Scientist: The target is a DUF2726 domain-containing protein from Enterobacteriaceae, or possibly one domain of it: MLMQLHAAGIRTGDAERILSSGEYWQRQKTLLTEREVSFMKGLFRIVDMKRWYLCPQVRGADIVQLNGNIRPRSRQWWQLFRMVSQWHVDVVIVELRSFSIVAAVELDDASHLRPERRRRDILLEEVLRQAGIPLLRSHDARKLQQMTGEWLNTTGADQQSPEHRS

The starting minibinder is: MVTVYLPAGMSRARVRRIARRFSRVLRRADGLPPLPPDRGYRIEWLRPDPDEPPRPVIILPDQ

Modelled complex:
Amino acid sequence: MLMQLHAAGIRTGDAERILSSGEYWQRQKTLLTEREVSFMKGLFRIVDMKRWYLCPQVRGADIVQLNGNIRPRSRQWWQLFRMVSQWHVDVVIVELRSFSIVAAVELDDASHLRPERRRRDILLEEVLRQAGIPLLRSHDARKLQQMTGEWLNTTGADQQSPEHRS
Amino acid sequence: MVTVYLPAGMSRARVRRIARRFSRVLRRADGLPPLPPDRGYRIEWLRPDPDEPPRPVIILPDQ
Repeated sequence: MLMQLHAAGIRTGDAERILSSGEYWQRQKTLLTEREVSFMKGLFRIVDMKRWYLCPQVRGADIVQLNGNIRPRSRQWWQLFRMVSQWHVDVVIVELRSFSIVAAVELDDASHLRPERRRRDILLEEVLRQAGIPLLRSHDARKLQQMTGEWLNTTGADQQSPEHRS
Repeated sequence: MVTVYLPAGMSRARVRRIARRFSRVLRRADGLPPLPPDRGYRIEWLRPDPDEPPRPVIILPDQ
């Protein structure tokens, strides 16, 4: 590995030397936790997956972007970018035909009562508000699955016709 | 309880329509009769900044 980096003209630091010194990585047993898998399987039974793509554990930085109200690559720009890069949203719903982001879904547990988690939840709610992304939240997995299906069948499809092509 | 955070700028009539439909769907899933149109949900209009339009939040409580 280090020889390949050197041959490519890539400088090496401590992380590359550590990685080269042994075998440290192993596969996760499953892509998601048992709770998350169970939640996703419940969504698969309700959601029309010919139309809707269900993306688990999506980074915040993959569903929102900073707009022109902040200078790109400024100090403040990087602070906001790092904020959303730290987060993973439990489920993001995408319209399969357009790949448009439709909604975010968050299944709460008792950890959301901790101050640091509460801070993240409040900030995520504001970020998604600014981005115009609907957010569905509950501690009740069955009800959240039912409401997600209803959102997609009626509210997600019940958009006003585009006024004009621009 | 289910909480739905909607984008700002949605009309009050549309938000109410969505909330009523969600309430009906949840009650039907539990085998319960529908409630009158103004029951089974709460709509909060959060205005954290007075210079911004309020954002609607639909709250669907447990029975």

Colleague: Every structure and outcome here is a computer prediction, not a laboratory measurement.

Scientist: Round one changes the binder's phenylalanine 22 to methionine. What happens?

Colleague: Predicted binding is about the same, so the starting design remains the incumbent. From the binder's first helix, Phe22 rests against the target's Met147, Glu150 and Trp151. Methionine gives up Glu150 but keeps the hydrophobic partners, and the binder's Val25 now reaches Met147. The ring appears dispensable.

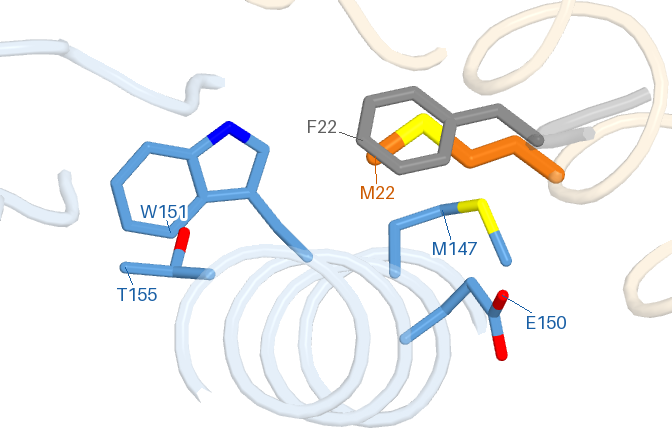
Phenylalanine 22 (gray) to methionine (orange), with the target's Met147, Glu150 and Trp151 in blue. Each close-up shows one of several predicted models, with close polar atoms joined by dashes; the text goes by what most predictions agree on, which may be fewer bonds.

Scientist: What about glutamate 52 to aspartate?

Colleague: Predicted binding hardly changes, and the incumbent stays. Glu52, in a loop, forms a salt bridge with the target's Arg129. Aspartate has the same charge and less reach, but the variant's pose is too uncertain to say whether the bridge survives.

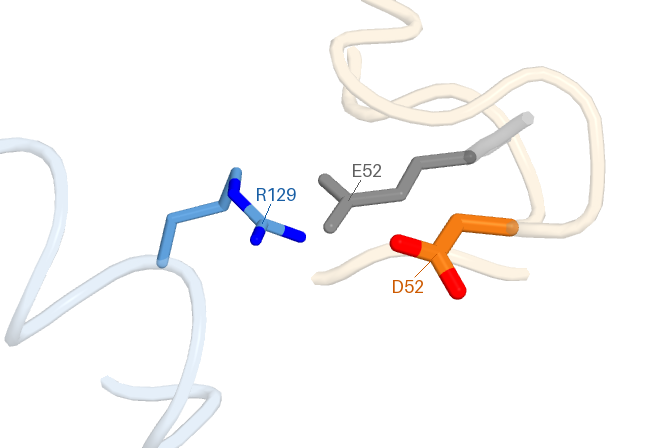
Glutamate 52 to aspartate, beside the target's Arg129.

Scientist: And tyrosine 5 to proline?

Colleague: That is predicted to bind more weakly and is dropped. Tyr5, in the first strand, hydrogen-bonds to the target's Glu125, lies against Leu135 and Arg137, and pairs its backbone with Leu135. The variant cannot be placed reliably, but proline lacks both the ring and the backbone NH, so it probably disrupts that pairing.

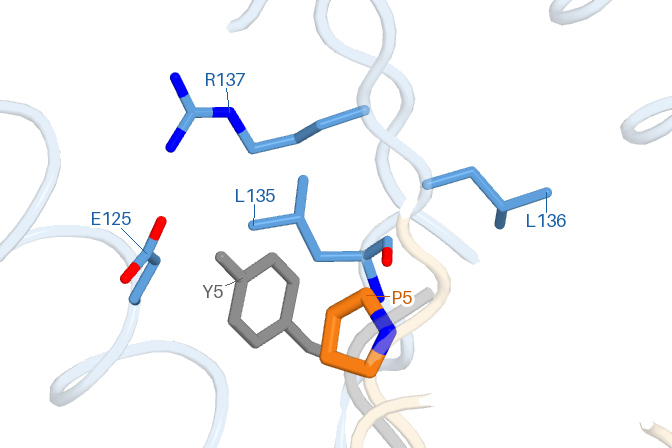
Tyrosine 5 to proline, overlaid on the earlier pose, with the target's Glu125, Leu135 and Arg137.

Scientist: How does leucine 6 to aspartate fare?

Colleague: It is predicted to bind more weakly, so Leu6 stays. This strand residue sits against the target's Trp151. No dependable pose emerges for the variant, though a charge presumably suits that hydrophobic surface poorly.

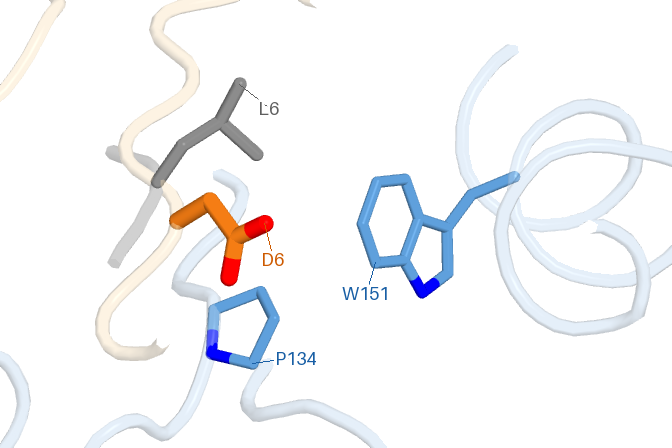
Leucine 6 to aspartate, overlaid on the earlier pose, near the target's Pro134 and Trp151.

Scientist: Next is leucine 60 to isoleucine.

Colleague: Predicted binding is essentially unchanged, and the incumbent holds. Leu60, in the third strand, only grazes the target's Met147, and isoleucine makes no consistent contact. There seems little to lose.

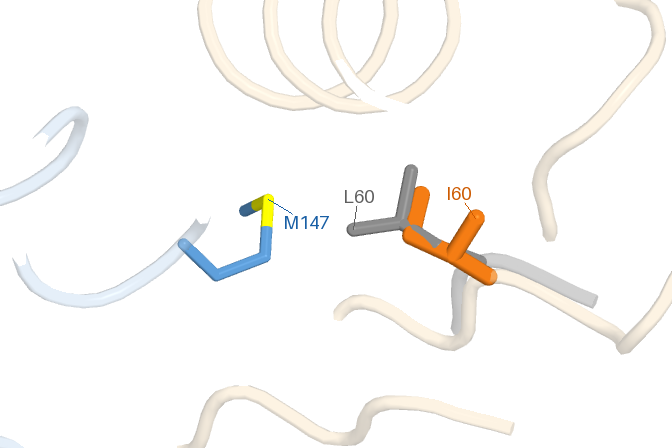
Leucine 60 to isoleucine, near the target's Met147.

Scientist: And arginine 14 to lysine?

Colleague: It is predicted to bind about as tightly and isn't kept. Arg14, in the first helix, hydrogen-bonds to the backbone of the target's Asp158. Lysine preserves the charge, but the pose is uncertain, so its contacts are unknown.

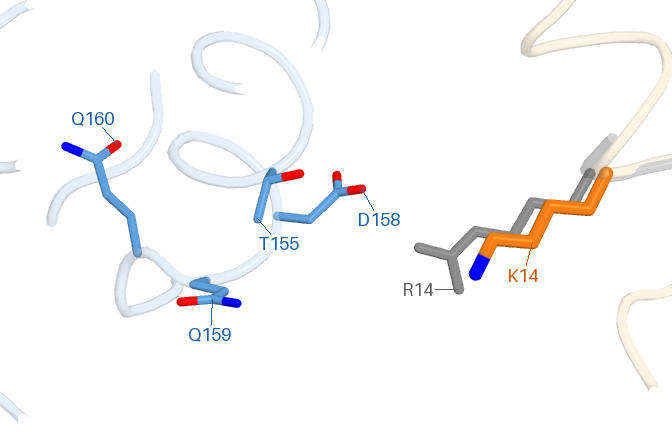
Arginine 14 to lysine, near the target's Thr155, Asp158 and Gln159.

Scientist: What does arginine 55 to glutamine do?

Colleague: It is predicted to bind much more tightly and becomes the incumbent. Arg55, in the third strand, hydrogen-bonds to the backbone of the target's Glu125 but presses its positive charge against Arg129. Neutral glutamine still touches Arg129, and relief of that repulsion probably outweighs losing the hydrogen bond and the Glu52 salt bridge. The binder's Ala29 also meets the target's Gln146.

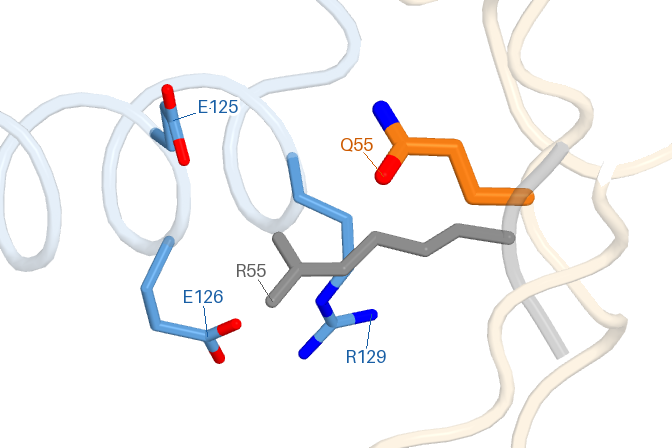
Arginine 55 to glutamine, with the target's Glu125, Glu126 and Arg129.

Scientist: At the same position, glutamine 55 to proline?

Colleague: Predicted binding is weaker, so glutamine stays. Both touch the target's Arg129, and the contacts don't explain the difference. Proline is neutral too, but may distort the strand.

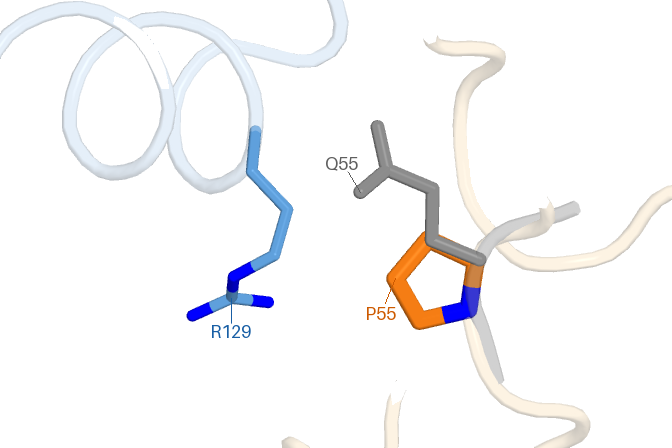
Glutamine 55 to proline, beside the target's Arg129.

Scientist: How about alanine 29 to phenylalanine?

Colleague: This one is predicted to bind more tightly and takes over as incumbent. From the first helix, Ala29 reaches only the target's Gln146, while phenylalanine also covers Arg142 and Lys143. Those long side chains have nonpolar stems, which plausibly make a good bed for a ring.

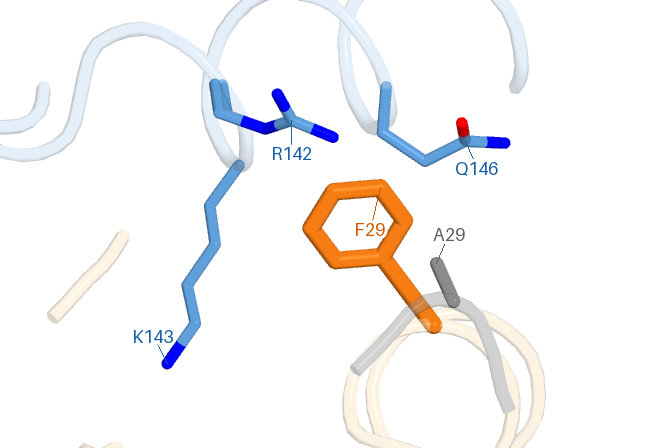
Alanine 29 to phenylalanine, with the target's Arg142, Lys143 and Gln146.

Scientist: The next round combines valine 2 to leucine, arginine 14 to isoleucine, leucine 26 to methionine and proline 48 to glutamate.

Colleague: The combination is predicted to bind more weakly and is discarded. In the first strand, Leu2 trades the target's Lys143 for Leu144. Ile14 touches Gln159 but loses the salt bridge that Arg14 now makes with Asp158. Met26, in the helix, keeps Lys143 and Met147. Loop residue 48 leaves Arg129 and brings a negative charge near the target's Glu126. The electrostatic changes look costly, but neither is isolated.

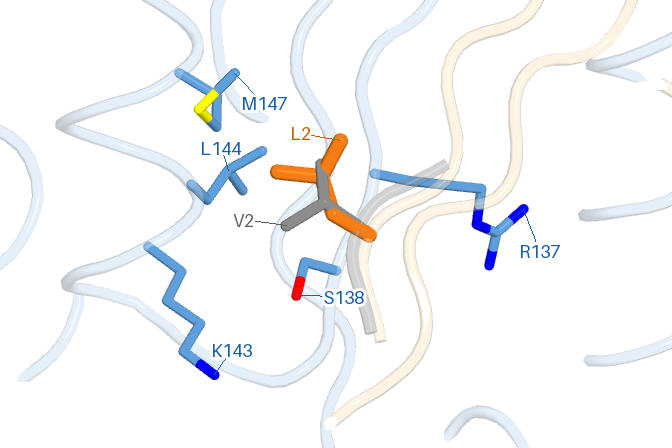
Valine 2 to leucine, with the target's Ser138, Lys143, Leu144 and Met147.

Scientist: What about threonine 3 to isoleucine, arginine 17 to histidine, phenylalanine 22 to methionine and valine 25 to alanine?

Colleague: Together they are predicted to bind more tightly, and all enter the incumbent. Ile3, whose branched side chain suits strands, keeps the backbone bond to the target's Arg137. In the helix, His17 gives up a salt bridge with Glu163 and just brushes Thr154 and Asp158. Met22 again lets go of Glu150, while Ala25 still touches it. The binder's Arg21 packs less against Glu150 but gains a hydrogen bond to Thr154. Met22 alone made little difference earlier, and no single mutation can take the credit.

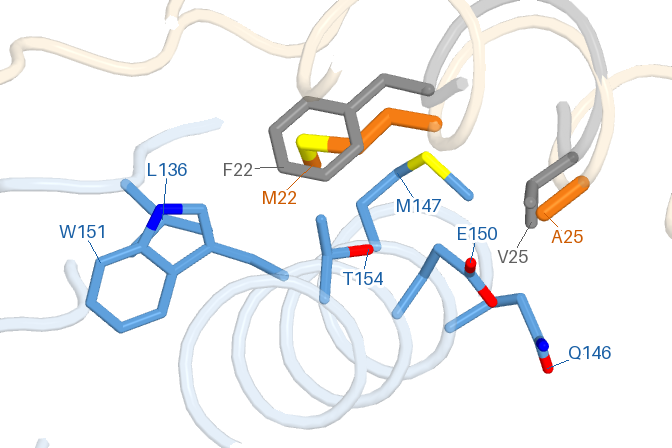
Phenylalanine 22 to methionine and valine 25 to alanine, with the target's Met147, Glu150 and Trp151.

Scientist: Now valine 2 to serine, phenylalanine 29 to histidine, aspartate 30 to asparagine and glutamine 55 to histidine.

Colleague: That set is predicted to bind far more weakly, leaving the incumbent in place. Ser2 hydrogen-bonds to the target's Ser138 but abandons Lys143 and Leu144. His29 and His55 hydrogen-bond to Arg142 and Arg129 respectively, while Asn30, in the helix, loses the salt bridge to Lys143. The binder's Met1 shifts its backbone bond from Ser138 to His139. The new hydrogen bonds apparently don't repay the lost packing and charge pairing, though the blame can't be divided.

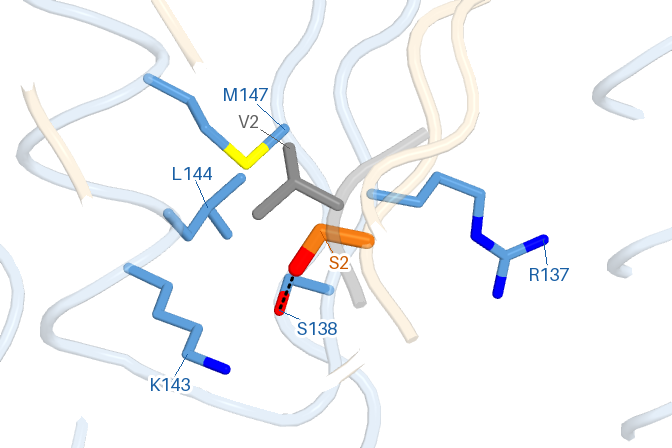
Valine 2 to serine, with the target's Ser138, Lys143, Leu144 and Met147.

Scientist: And valine 4 to arginine?

Colleague: Predicted binding is much weaker, and Val4 stays. It lies in the first strand against the target's Leu136. The variant's placement is unreliable, but a long, charged side chain probably cannot fit that hydrophobic spot.

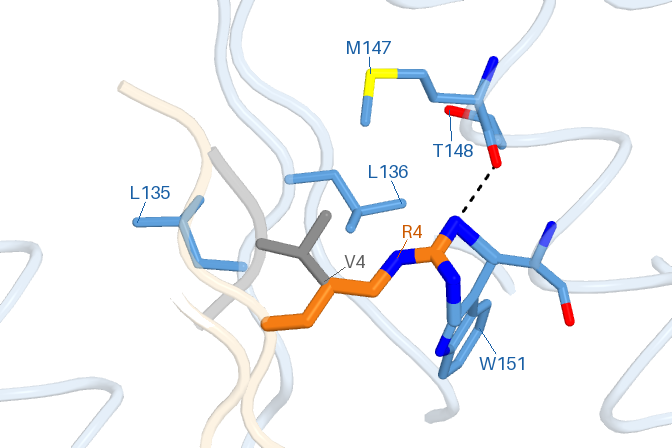
Valine 4 to arginine, with the target's Leu136, Met147 and Trp151.

Scientist: What of isoleucine 3 to threonine, leucine 6 to methionine, isoleucine 18 to serine and phenylalanine 29 to tyrosine?

Colleague: They are predicted to bind more weakly and aren't carried forward. Thr3 keeps its backbone bond, and Met6 adds the target's Thr155 to Trp151. In the helix, Ser18 replaces glancing contacts with a hydrogen bond to Thr155. Tyr29 hydrogen-bonds to Gln146 and reaches Met147, but leaves Arg142. The binder's Pro7 and Met10 gain contacts, while Arg14 loses its bridge to Asp158 and Arg21 its bond to Thr154. Those losses may matter, but no one mutation is singled out.

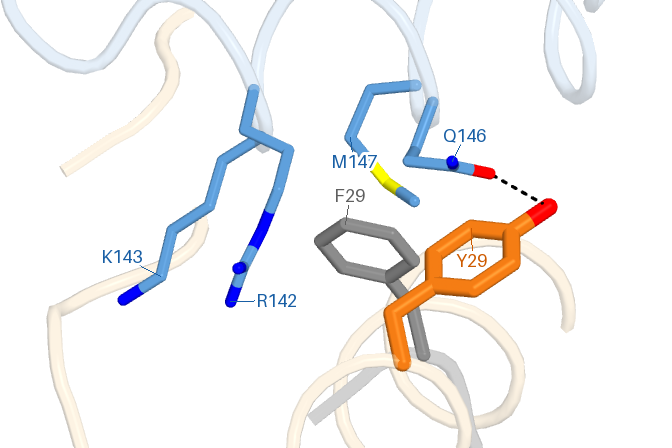
Phenylalanine 29 to tyrosine, with the target's Arg142, Gln146 and Met147.

Scientist: How does phenylalanine 29 to glutamate do?

Colleague: It is predicted to bind more weakly, so the ring stays. Glu29 still touches the target's Gln146 and forms a salt bridge with Arg142, while the binder's Asp30 switches from Lys143 to Arg142 as well. Broad packing seems worth more here than another charge pair.

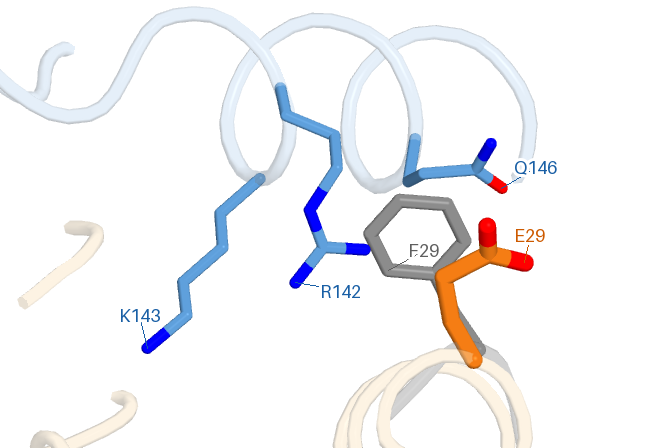
Phenylalanine 29 to glutamate, with the target's Arg142, Lys143 and Gln146.

Scientist: Take isoleucine 3 to threonine, tryptophan 45 to tyrosine, leucine 46 to glutamate and glutamine 55 to tyrosine.

Colleague: Weaker binding is predicted, and the incumbent stands. Thr3 keeps its backbone bond to the target's Arg137, and Tyr55 still touches Arg129. Positions 45 and 46, in the second strand, make no lasting target contact before or after. The contacts leave this result unexplained.

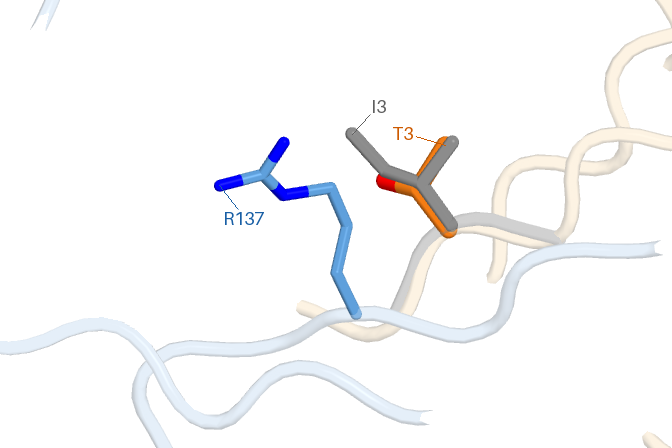
Isoleucine 3 to threonine, beside the target's Arg137.

Scientist: And methionine 1 to valine?

Colleague: Predicted binding stays level, so Met1 remains. Either residue bonds to the target's Ser138 through its backbone, which probably explains why the side chain matters little.

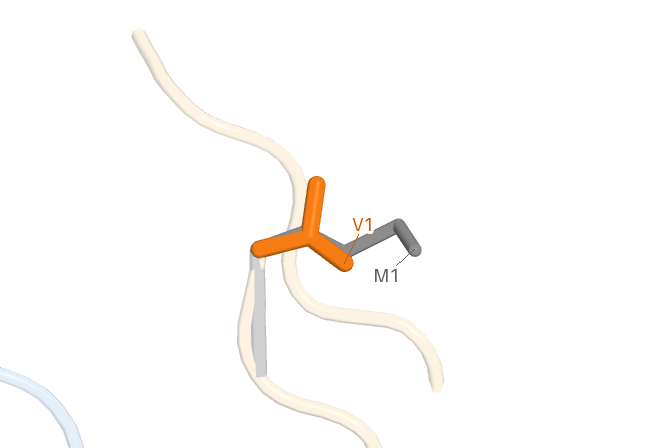
Methionine 1 to valine, with no target residue close enough to be drawn.

Scientist: What about alanine 25 to methionine?

Colleague: The variant is predicted to bind more weakly, and alanine stays. Met25 keeps the target's Glu150 and adds Met147, and the binder's Arg21 packs against Glu150 again. The extra contacts don't account for a loss, though the larger side chain may crowd the helices.

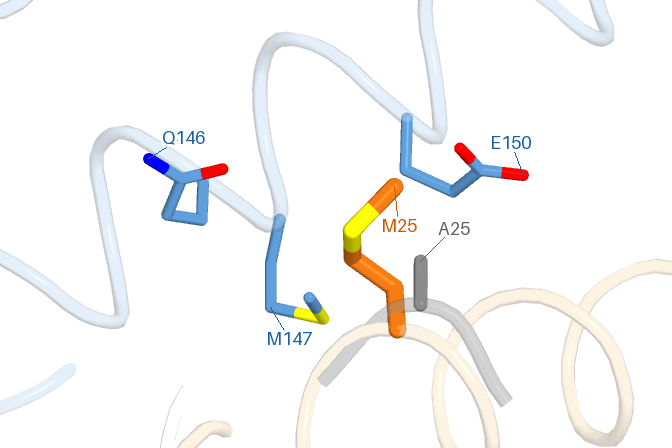
Alanine 25 to methionine, with the target's Gln146, Met147 and Glu150.

Scientist: Which design comes out best overall?

Colleague: The incumbent carrying Ile3, His17, Met22, Ala25, Phe29 and Gln55. It is predicted to bind much more tightly than the start, with a confidently modelled interface: MVIVYLPAGMSRARVRHIARRMSRALRRFDGLPPLPPDRGYRIEWLRPDPDEPPQPVIILPDQ

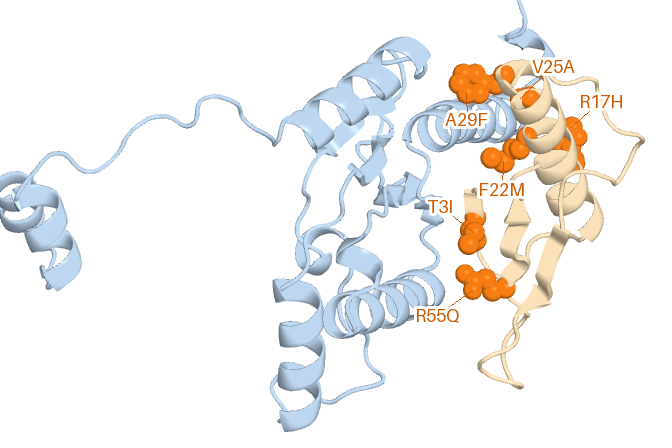
The final complex, with the target pale blue, the binder pale orange and side chains that differ from the start as orange spheres.

Scientist: So what does this target want from a binder?

Colleague: The predictions favor a first strand that pairs with the target's Leu135 and Arg137, with hydrophobic side chains at binder positions 2, 4 and 6 and tyrosine at 5. Along the helix, they favor methionine or phenylalanine at 22 against the target's Met147 and Trp151, a nonpolar residue at 26, a small one at 25, and phenylalanine at 29 over Arg142 and Gln146. Position 55 does best with neutral glutamine beside the target's Arg129.

Modelled salt bridges surround this core, joining the binder's Arg14 to Asp158, Arg21 to Glu150, and Asp30 and Asp62 to Lys143, though their individual worth is unsettled. The predictions argue against proline at 5 or 55, charges at 4 or 6, arginine at 55, and trading the ring at 29 for a salt bridge.